# Nanobody substitutions at the surface of a Staphylococcus aureus integrase

The target is a site-specific integrase from Staphylococcus aureus, possibly a single domain of it: MKVQRIEVENKPYPLYLLLDKEYQLIEPVMKFIKYLDNTGKSPNTIKAYCYHLKLLYEFMEQRGVILNDINFELLADFVGWLRYPSASNVIDLQSKKAIREETTVNTILNVVMSFLDYLSSI

The starting binder is a nanobody (VHH): EVQLVESGGGLVQPGGSLRLSCAASGFSVWRNALSWVRQAPGKGLEWIGRIETDGLRVYNPSLKSLVTISRDNSKNTLYLQMNSLRAEDTATYYCATKNEIPFTRDRFTYWGQGTTVTVSS

Predicted complex (target, then binder):
């Protein structure tokens, strides 16, 4: 997954999109980014949202799930993965340090919830 | 049934220009977003840009000064105009489309075979 900086015709500011490993756009994210831009979110906010959604898509790829599979249980798993992103591996008893603070995890989760709400409304 | 065929590649001198074509069949270029991607020999893929269904063009900033994406709906064809070409622009150029429907497992990724551009004196 890659966050790609882009220039959109007739916009004097950069925007950002999410590409898969085959360098193709992730279309649900593209639609959400267009919505955020059209409703006045800043380019820096959109950039941050793209990086947060990249984590969601990496988690989904690792777990072999799609957007339709996401429920409360999977979101709880996603939160755990954000703190301890070791691949589907067993618990690492030698490393108990979370890689992300709780406030950062909550911010990422809020972005993910906004994204899912947007997709449900369209 | 979906097919993408790139053409217009070849040998060009540094500073030259070239227009690549991507002829589509099995779908309409105005109903699907289409992208250009390239791969230099021995290197990874590089995203060039795309044209949206409404005609809005989106570019990789590092390549924007070199390329222009357009389409001709009557010919069901996407174009990549390249100007002021350099040796580093030597690559195989692909057009691609991906149809992804949210909340489903239905995904279609289609690539052309590619057309090779060689920039050399």
């Amino acid at each position: 997954m890659k966050v790609q900086r882009i220039e959109v015709e007739n916009k004097p500011y950069p925007l950002y999109l999410l590409l898969d490993k085959e360098y193709q756009l992730i279309e649900p994210v593209m639609k959400f980014i267009k919505y955020l831009d059209n409703t006045g979110k800043s380019p820096n906010t959109i950039k941050a949202y793209c990086y947060h959604l990249k984590l969601l898509y990496e988690f989904m790829e690792q777990r072999g799930v799609i957007l339709n599979d996401i429920n409360f249980e999977l979101l709880a798993d996603f939160v755990g993965w954000l703190r301890y992103p070791s691949a589907s591996n067993v618990i690492d008893l030698q490393s108990k340090k979370a890689i992300r603070e709780e406030t950062t995890v909550n911010t990422i989760l809020n972005v993910v919830m906004s994204f899912l709400d947007y997709l449900s409304s369209i | 049934e979906v097919q993408l065929v790139e053409s217009g590649g070849g040998l060009v001198q540094p500073g030259g220009s070239l227009r690549l074509s991507c002829a589509a069949s099995g779908f309409s270029v105005w109903r699907n977003a289409l992208s250009w991607v390239r791969q230099a020999p021995g290197k990874g893929l590089e995203w060039i840009g795309r044209i949206e269904t409404d005609g809005l063009r989106v570019y990789n900033p590092s390549l924007k000064s070199l390329v222009t994406i357009s389409r001709d709906n009557s010919k069901n064809t996407l174009y990549l105009q390249m100007n002021s070409l350099r040796a580093e622009d030597t690559a195989t150029y692909y057009c691609a489309t991906k149809n992804e429907i949210p909340f489903t497992r239905d995904r279609f990724t289609y690539w052309g075979q590619g057309t090779t551009v060689t920039v050399s004196s």

Numbering is sequential along each chain and follows no antibody scheme. All structures and binding effects described here are computed, not measured.

The site has three main parts. A target strand running from Q4 to V8, together with the following E9, pairs with the backbone of the binder's CDR2. A helix presents target E27, M30 and K34 to CDR2 side chains. A loop spanning target E22 to L25 meets the binder's framework and the base of CDR3.

## Side chains of the three CDRs

Trial 1 makes Y110S in CDR3, where the tyrosine has no consistent contact with the target. The predicted effect on binding is neutral, and the starting design remains the running best. Serine forms no lasting contact either, which suggests that the ring contributes little to the interface.

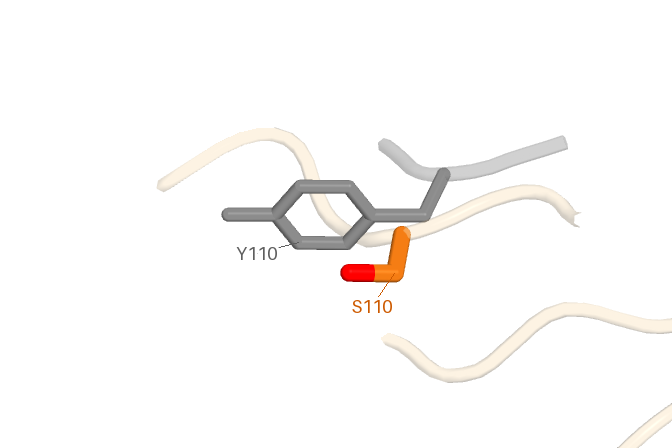
Y110S, with the old side chain in gray and the new one in orange; target residues, blue in the close-ups, are too distant to appear here. Only one of the repeated predictions is pictured each time, with dashes for its possible hydrogen bonds; the description keeps to bonds found in a majority of the models.

Trial 2 makes E52F in CDR2, replacing a glutamate that rests against target M30 and forms a salt bridge with target K34. In the model, this seems to hurt binding, and E52 stays. The variant cannot be placed reliably on the target, so its contacts are unknown. Lost charge pairing and the bulk of the ring are both plausible causes.

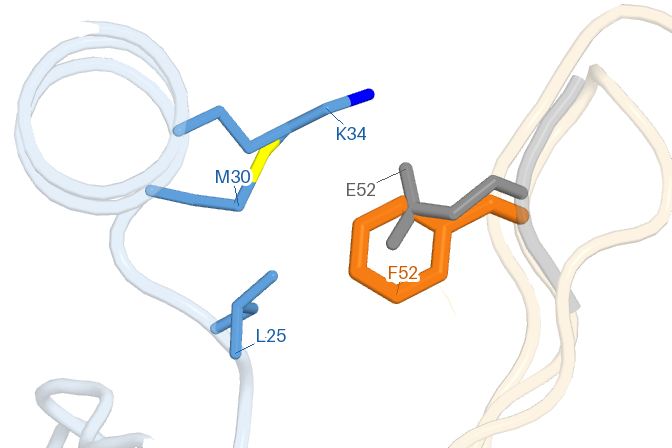
E52F beside target L25, M30 and K34.

Trial 3 makes R105Y in CDR3, where the arginine touches target I66 and pairs with target D69. The prediction is essentially unaltered binding, and the substitution is not kept. Tyrosine holds neither contact, while binder T109 gains a hydrogen bond to target E22. The salt bridge may be worth little, or the new bond may offset its loss.

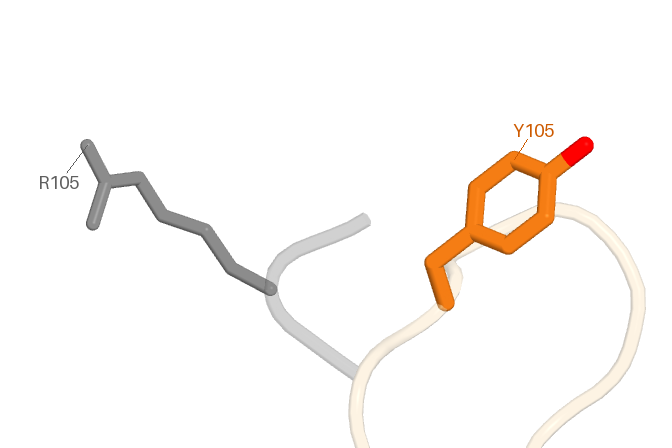
R105Y, with the earlier binder overlaid on the new pose and no target residue near enough to draw.

Trial 4 makes V58L in CDR2, where the valine lies against target I6 and V8. The computed effect on binding is positive, and this variant becomes the running best. Leucine keeps both contacts and also reaches target M30. Its extra carbon probably helps fill the hydrophobic space between strand and helix.

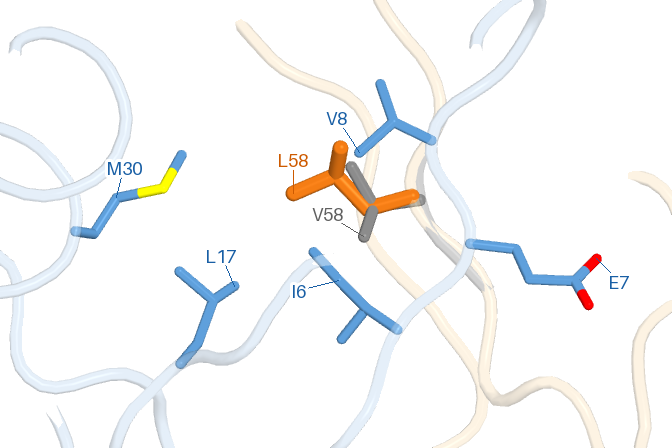
V58L among target I6, E7, V8, L17 and M30.

Trial 5 makes F103G in CDR3, removing a ring that touches target L67, L116 and L119 in the running best. This seems to help predicted binding, and it is carried forward with V58L.

Glycine has no stable target contact, but the interface shifts elsewhere. Binder S35 gains a hydrogen bond to target Q24, binder T109 settles against that same glutamine, and binder W47 meets target Y23. Binder P61 and P102 lose contact with target E7 and P28, respectively. A smaller, more flexible residue may let the nanobody sit better on the target loop.

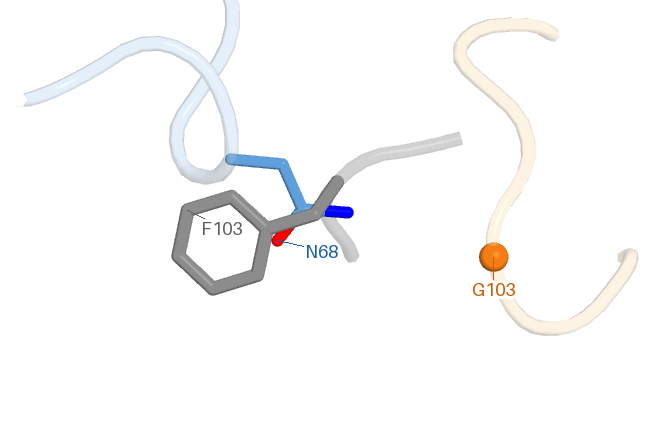
F103G near target N68, with the earlier binder overlaid on the new pose.

Trial 6 makes R31D, reversing the charge of a CDR1 residue that has no regular partner on the target. Modelled binding is about the same, so R31 is retained. Aspartate also finds no partner, which probably explains why the charge matters so little.

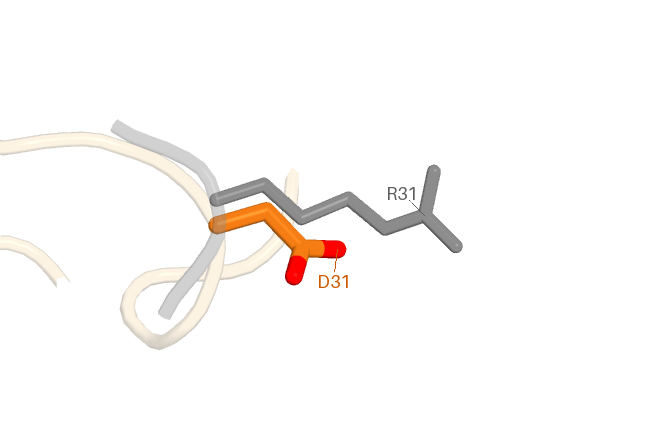
R31D, with no target residue close enough to show.

Trial 7 makes E52R in CDR2, where the glutamate now contacts only target M30. The predicted effect on binding is strongly negative, and the substitution is dropped. No dependable bound structure emerges. Arginine could be repelled by nearby target K34, which would fit a larger penalty than that of the uncharged phenylalanine. Both replacements are also bulkier than glutamate, so crowding may contribute.

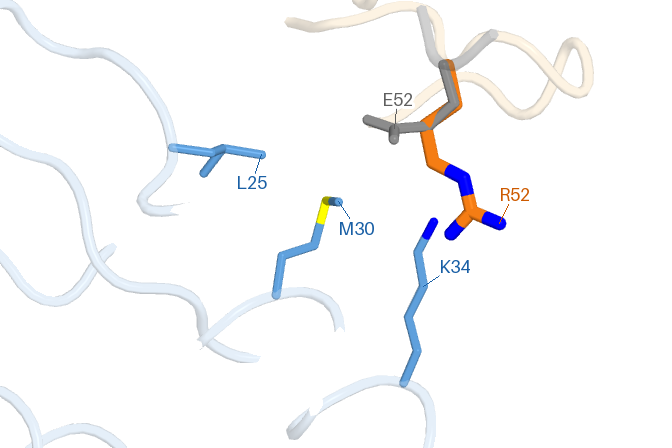
E52R, with the variant overlaid on the earlier pose beside target L25, M30 and K34.

Trial 8 makes T104L at a CDR3 position with no persistent target contact. The substitution seems not to matter for computed binding and is not kept. Leucine does not engage the target either, so its added hydrophobic surface apparently goes unused.

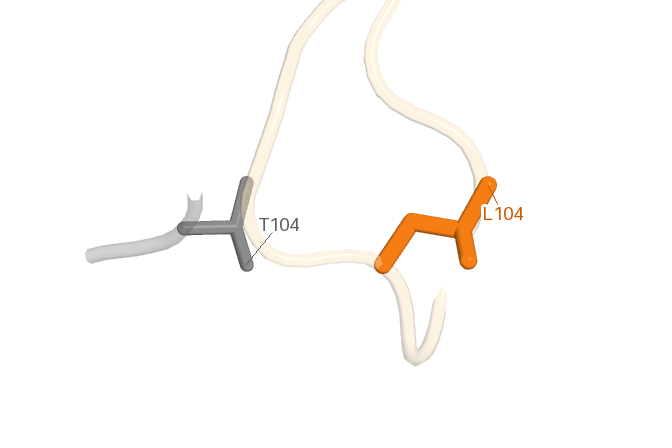
T104L, with the earlier binder overlaid on the new pose and no target residue in range.

## CDR2 along the target strand and helix

Trial 9 makes L56N, replacing a leucine that leans on target V8. The model predicts impaired binding, and L56 stays. Asparagine only grazes target V8 and E9, although binder P61 regains contact with target E7. A polar amide is probably a poorer partner for the target's valine than a hydrocarbon side chain is.

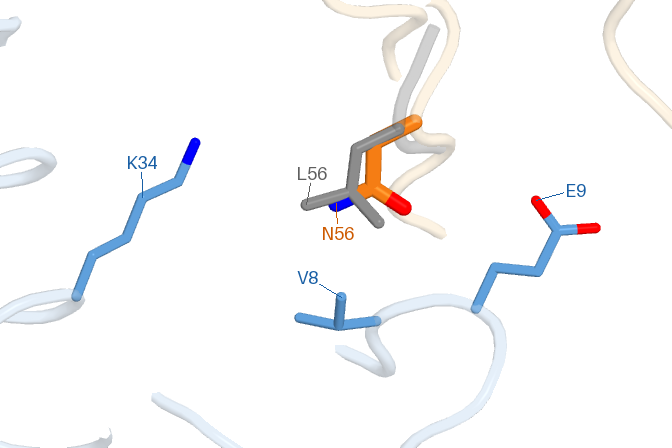
L56N beside target V8, E9 and K34.

Trial 10 makes R50L, where the arginine lies against target L25 and forms a salt bridge with target E27. The expected effect on binding is neutral, leaving the running best unchanged. Leucine keeps the L25 contact without the salt bridge, while binder L58 and P61 pick up target M30 and E7, respectively. The added packing may compensate, or the charge pair may contribute little.

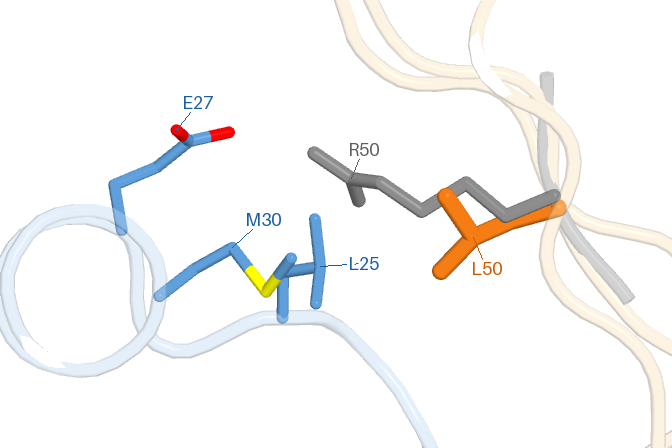
R50L beside target L25, E27 and M30.

Trial 11 makes R50Y, replacing the same arginine at target L25 and E27. This too seems not to matter for predicted binding, and R50 remains. Tyrosine touches L25 and loses the salt bridge, this time with no gains elsewhere. All three residues contact target L25, suggesting that the position can do without its charge when that packing is preserved.

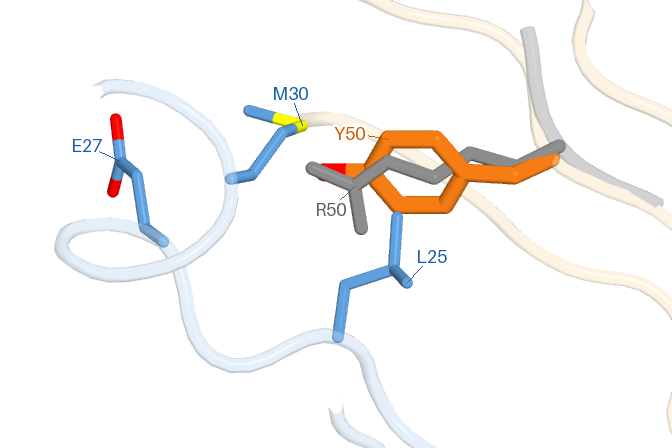
R50Y beside target L25, E27 and M30.

Trial 12 makes R57N. The arginine engages target E9 through a backbone-to-backbone hydrogen bond, packing and a salt bridge. The computed result is weaker binding, and R57 is retained. Asparagine preserves the backbone bond and the packing but exchanges the salt bridge for a hydrogen bond. A neutral amide apparently cannot replace a positive charge beside this glutamate.

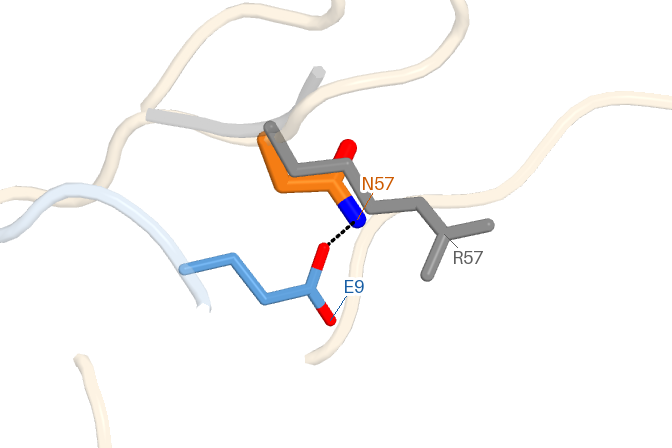
R57N beside target E9.

Trial 13 makes Y59M, at a residue whose backbone hydrogen-bonds to the backbone of target E7. The modelled effect on binding is neutral, and Y59 stays. Methionine keeps that bond, while target E9 gains a contact with binder L56 and another hydrogen bond from the backbone of binder R57. Position 59 works through its main chain, which likely explains the tolerance.

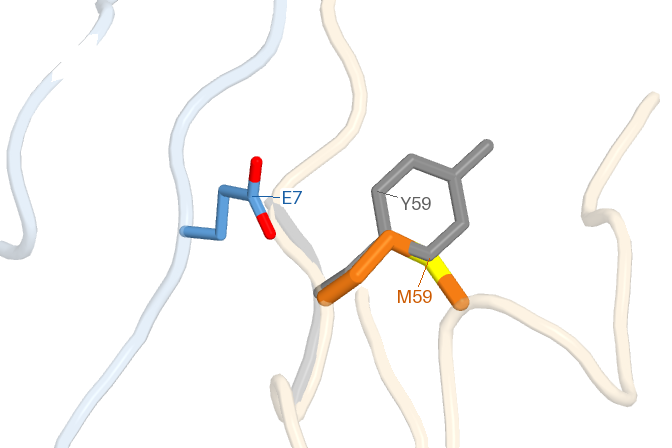
Y59M beside target E7.

## The base of CDR3 and the CDR2 strand

Trial 14 makes F108R in CDR3, where the phenylalanine has no sustained contact with the target. The substitution seems to help binding in the model, and it joins V58L+F103G in the running best. Arginine has no sustained contact either, and the only gain is a hydrogen bond from the backbone of binder R57 to target E9. The contacts do not readily explain this result. Longer-range attraction to the acidic site and a change in CDR3 shape are both possibilities.

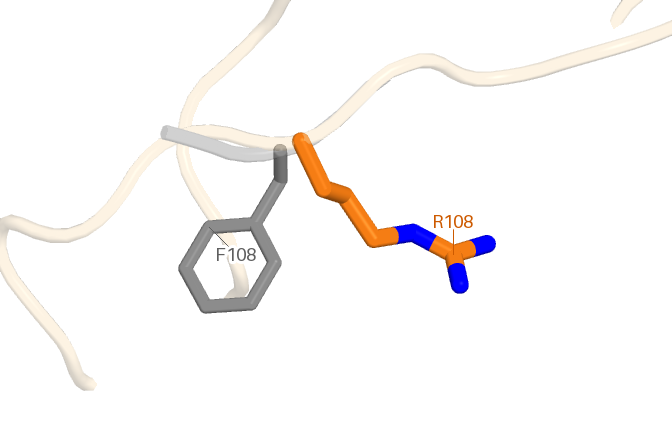
F108R, with no target residue near enough to draw.

Trial 15 makes A96R at the start of CDR3, where the alanine just brushes target Q24. The prediction is severely impaired binding, and A96 is kept.

Arginine lies against target Q24 and hydrogen-bonds to the backbone of target E22 and Y23, while binder T97 and T109 gain hydrogen bonds to Q24. However, binder S35 loses its bond to Q24, and target Y23 loses both its packing with binder V37 and its hydrogen bond to the backbone of binder L45. The long side chain probably pushes the target loop out of its seat on the framework, at a cost the new bonds do not repay.

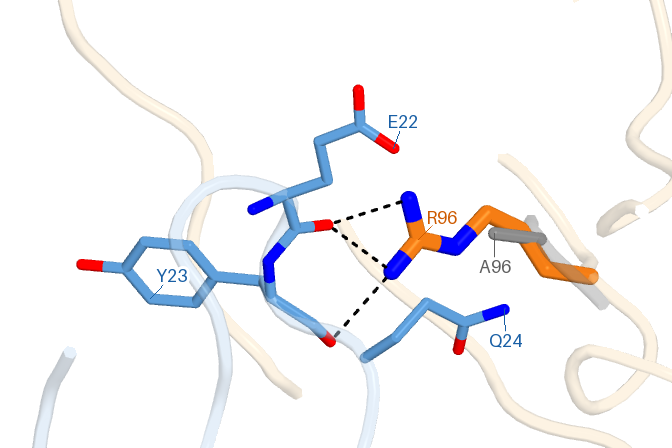
A96R beside target E22, Y23 and Q24.

Trial 16 makes L58V, restoring the starting residue where leucine now contacts only target I6. The predicted effect on binding is negative, so L58 stays. Valine touches both target I6 and V8, so the contacts alone do not account for the loss. The result nevertheless agrees with trial 4 and suggests that leucine fills this space better.

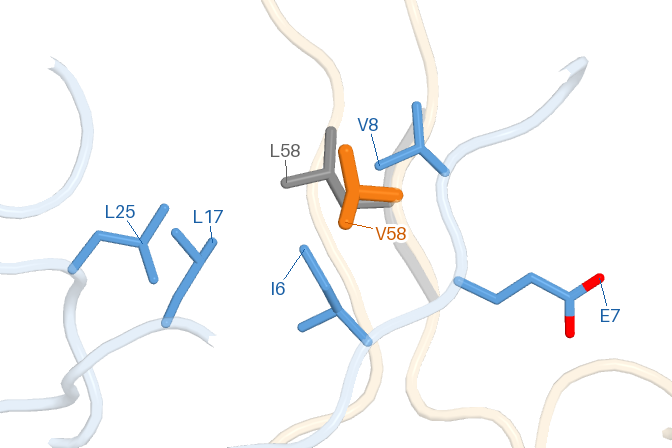
L58V among target I6, E7, V8, L17 and L25.

Trial 17 makes Y59H, again at the residue that pairs with the backbone of target E7. It seems to make no difference to computed binding and is not adopted. Histidine keeps the backbone bond, as methionine does, supporting the inference that the side chain is secondary here.

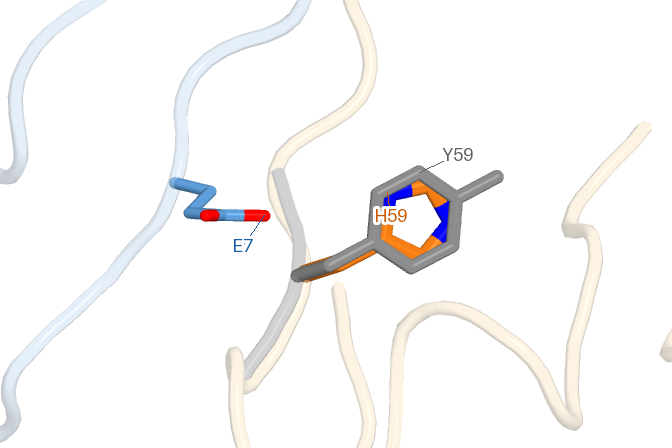
Y59H beside target E7.

## The whole interface

The best design overall carries V58L+F103G+F108R. It is predicted to bind far better than the start, and its interface is modelled with confidence.

Its sequence is: EVQLVESGGGLVQPGGSLRLSCAASGFSVWRNALSWVRQAPGKGLEWIGRIETDGLRLYNPSLKSLVTISRDNSKNTLYLQMNSLRAEDTATYYCATKNEIPGTRDRRTYWGQGTTVTVSS

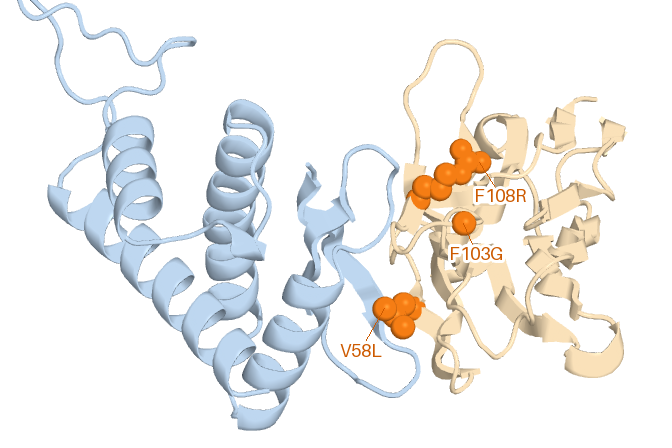
The final complex, with the target in pale blue, the binder in pale orange and the side chains changed by V58L+F103G+F108R as orange spheres.

Along the target strand, the predictions favor backbone pairing through binder positions 57 and 59, supported by leucines at 56 and 58 against target V8 and I6. Arginine is preferred at binder position 57, opposite target E9, and asparagine at either 56 or 57 weakens predicted binding. Near the target helix, they favor glutamate at binder position 52 over a bulky aromatic or positive residue. Binder position 50 accepts arginine, leucine or tyrosine against target L25.

At the target loop, the predictions favor keeping target Y23 against binder V37, L45 and W47, and target Q24 bonded to binder S35. That arrangement appears to need a small residue at binder position 96, where arginine is strongly disfavored despite its extra hydrogen bonds. Further along CDR3, glycine at 103 and arginine at 108 are each preferred to phenylalanine, although neither holds the target directly. The substitutions tried at binder positions 31, 59, 104, 105 and 110 leave predicted binding about the same.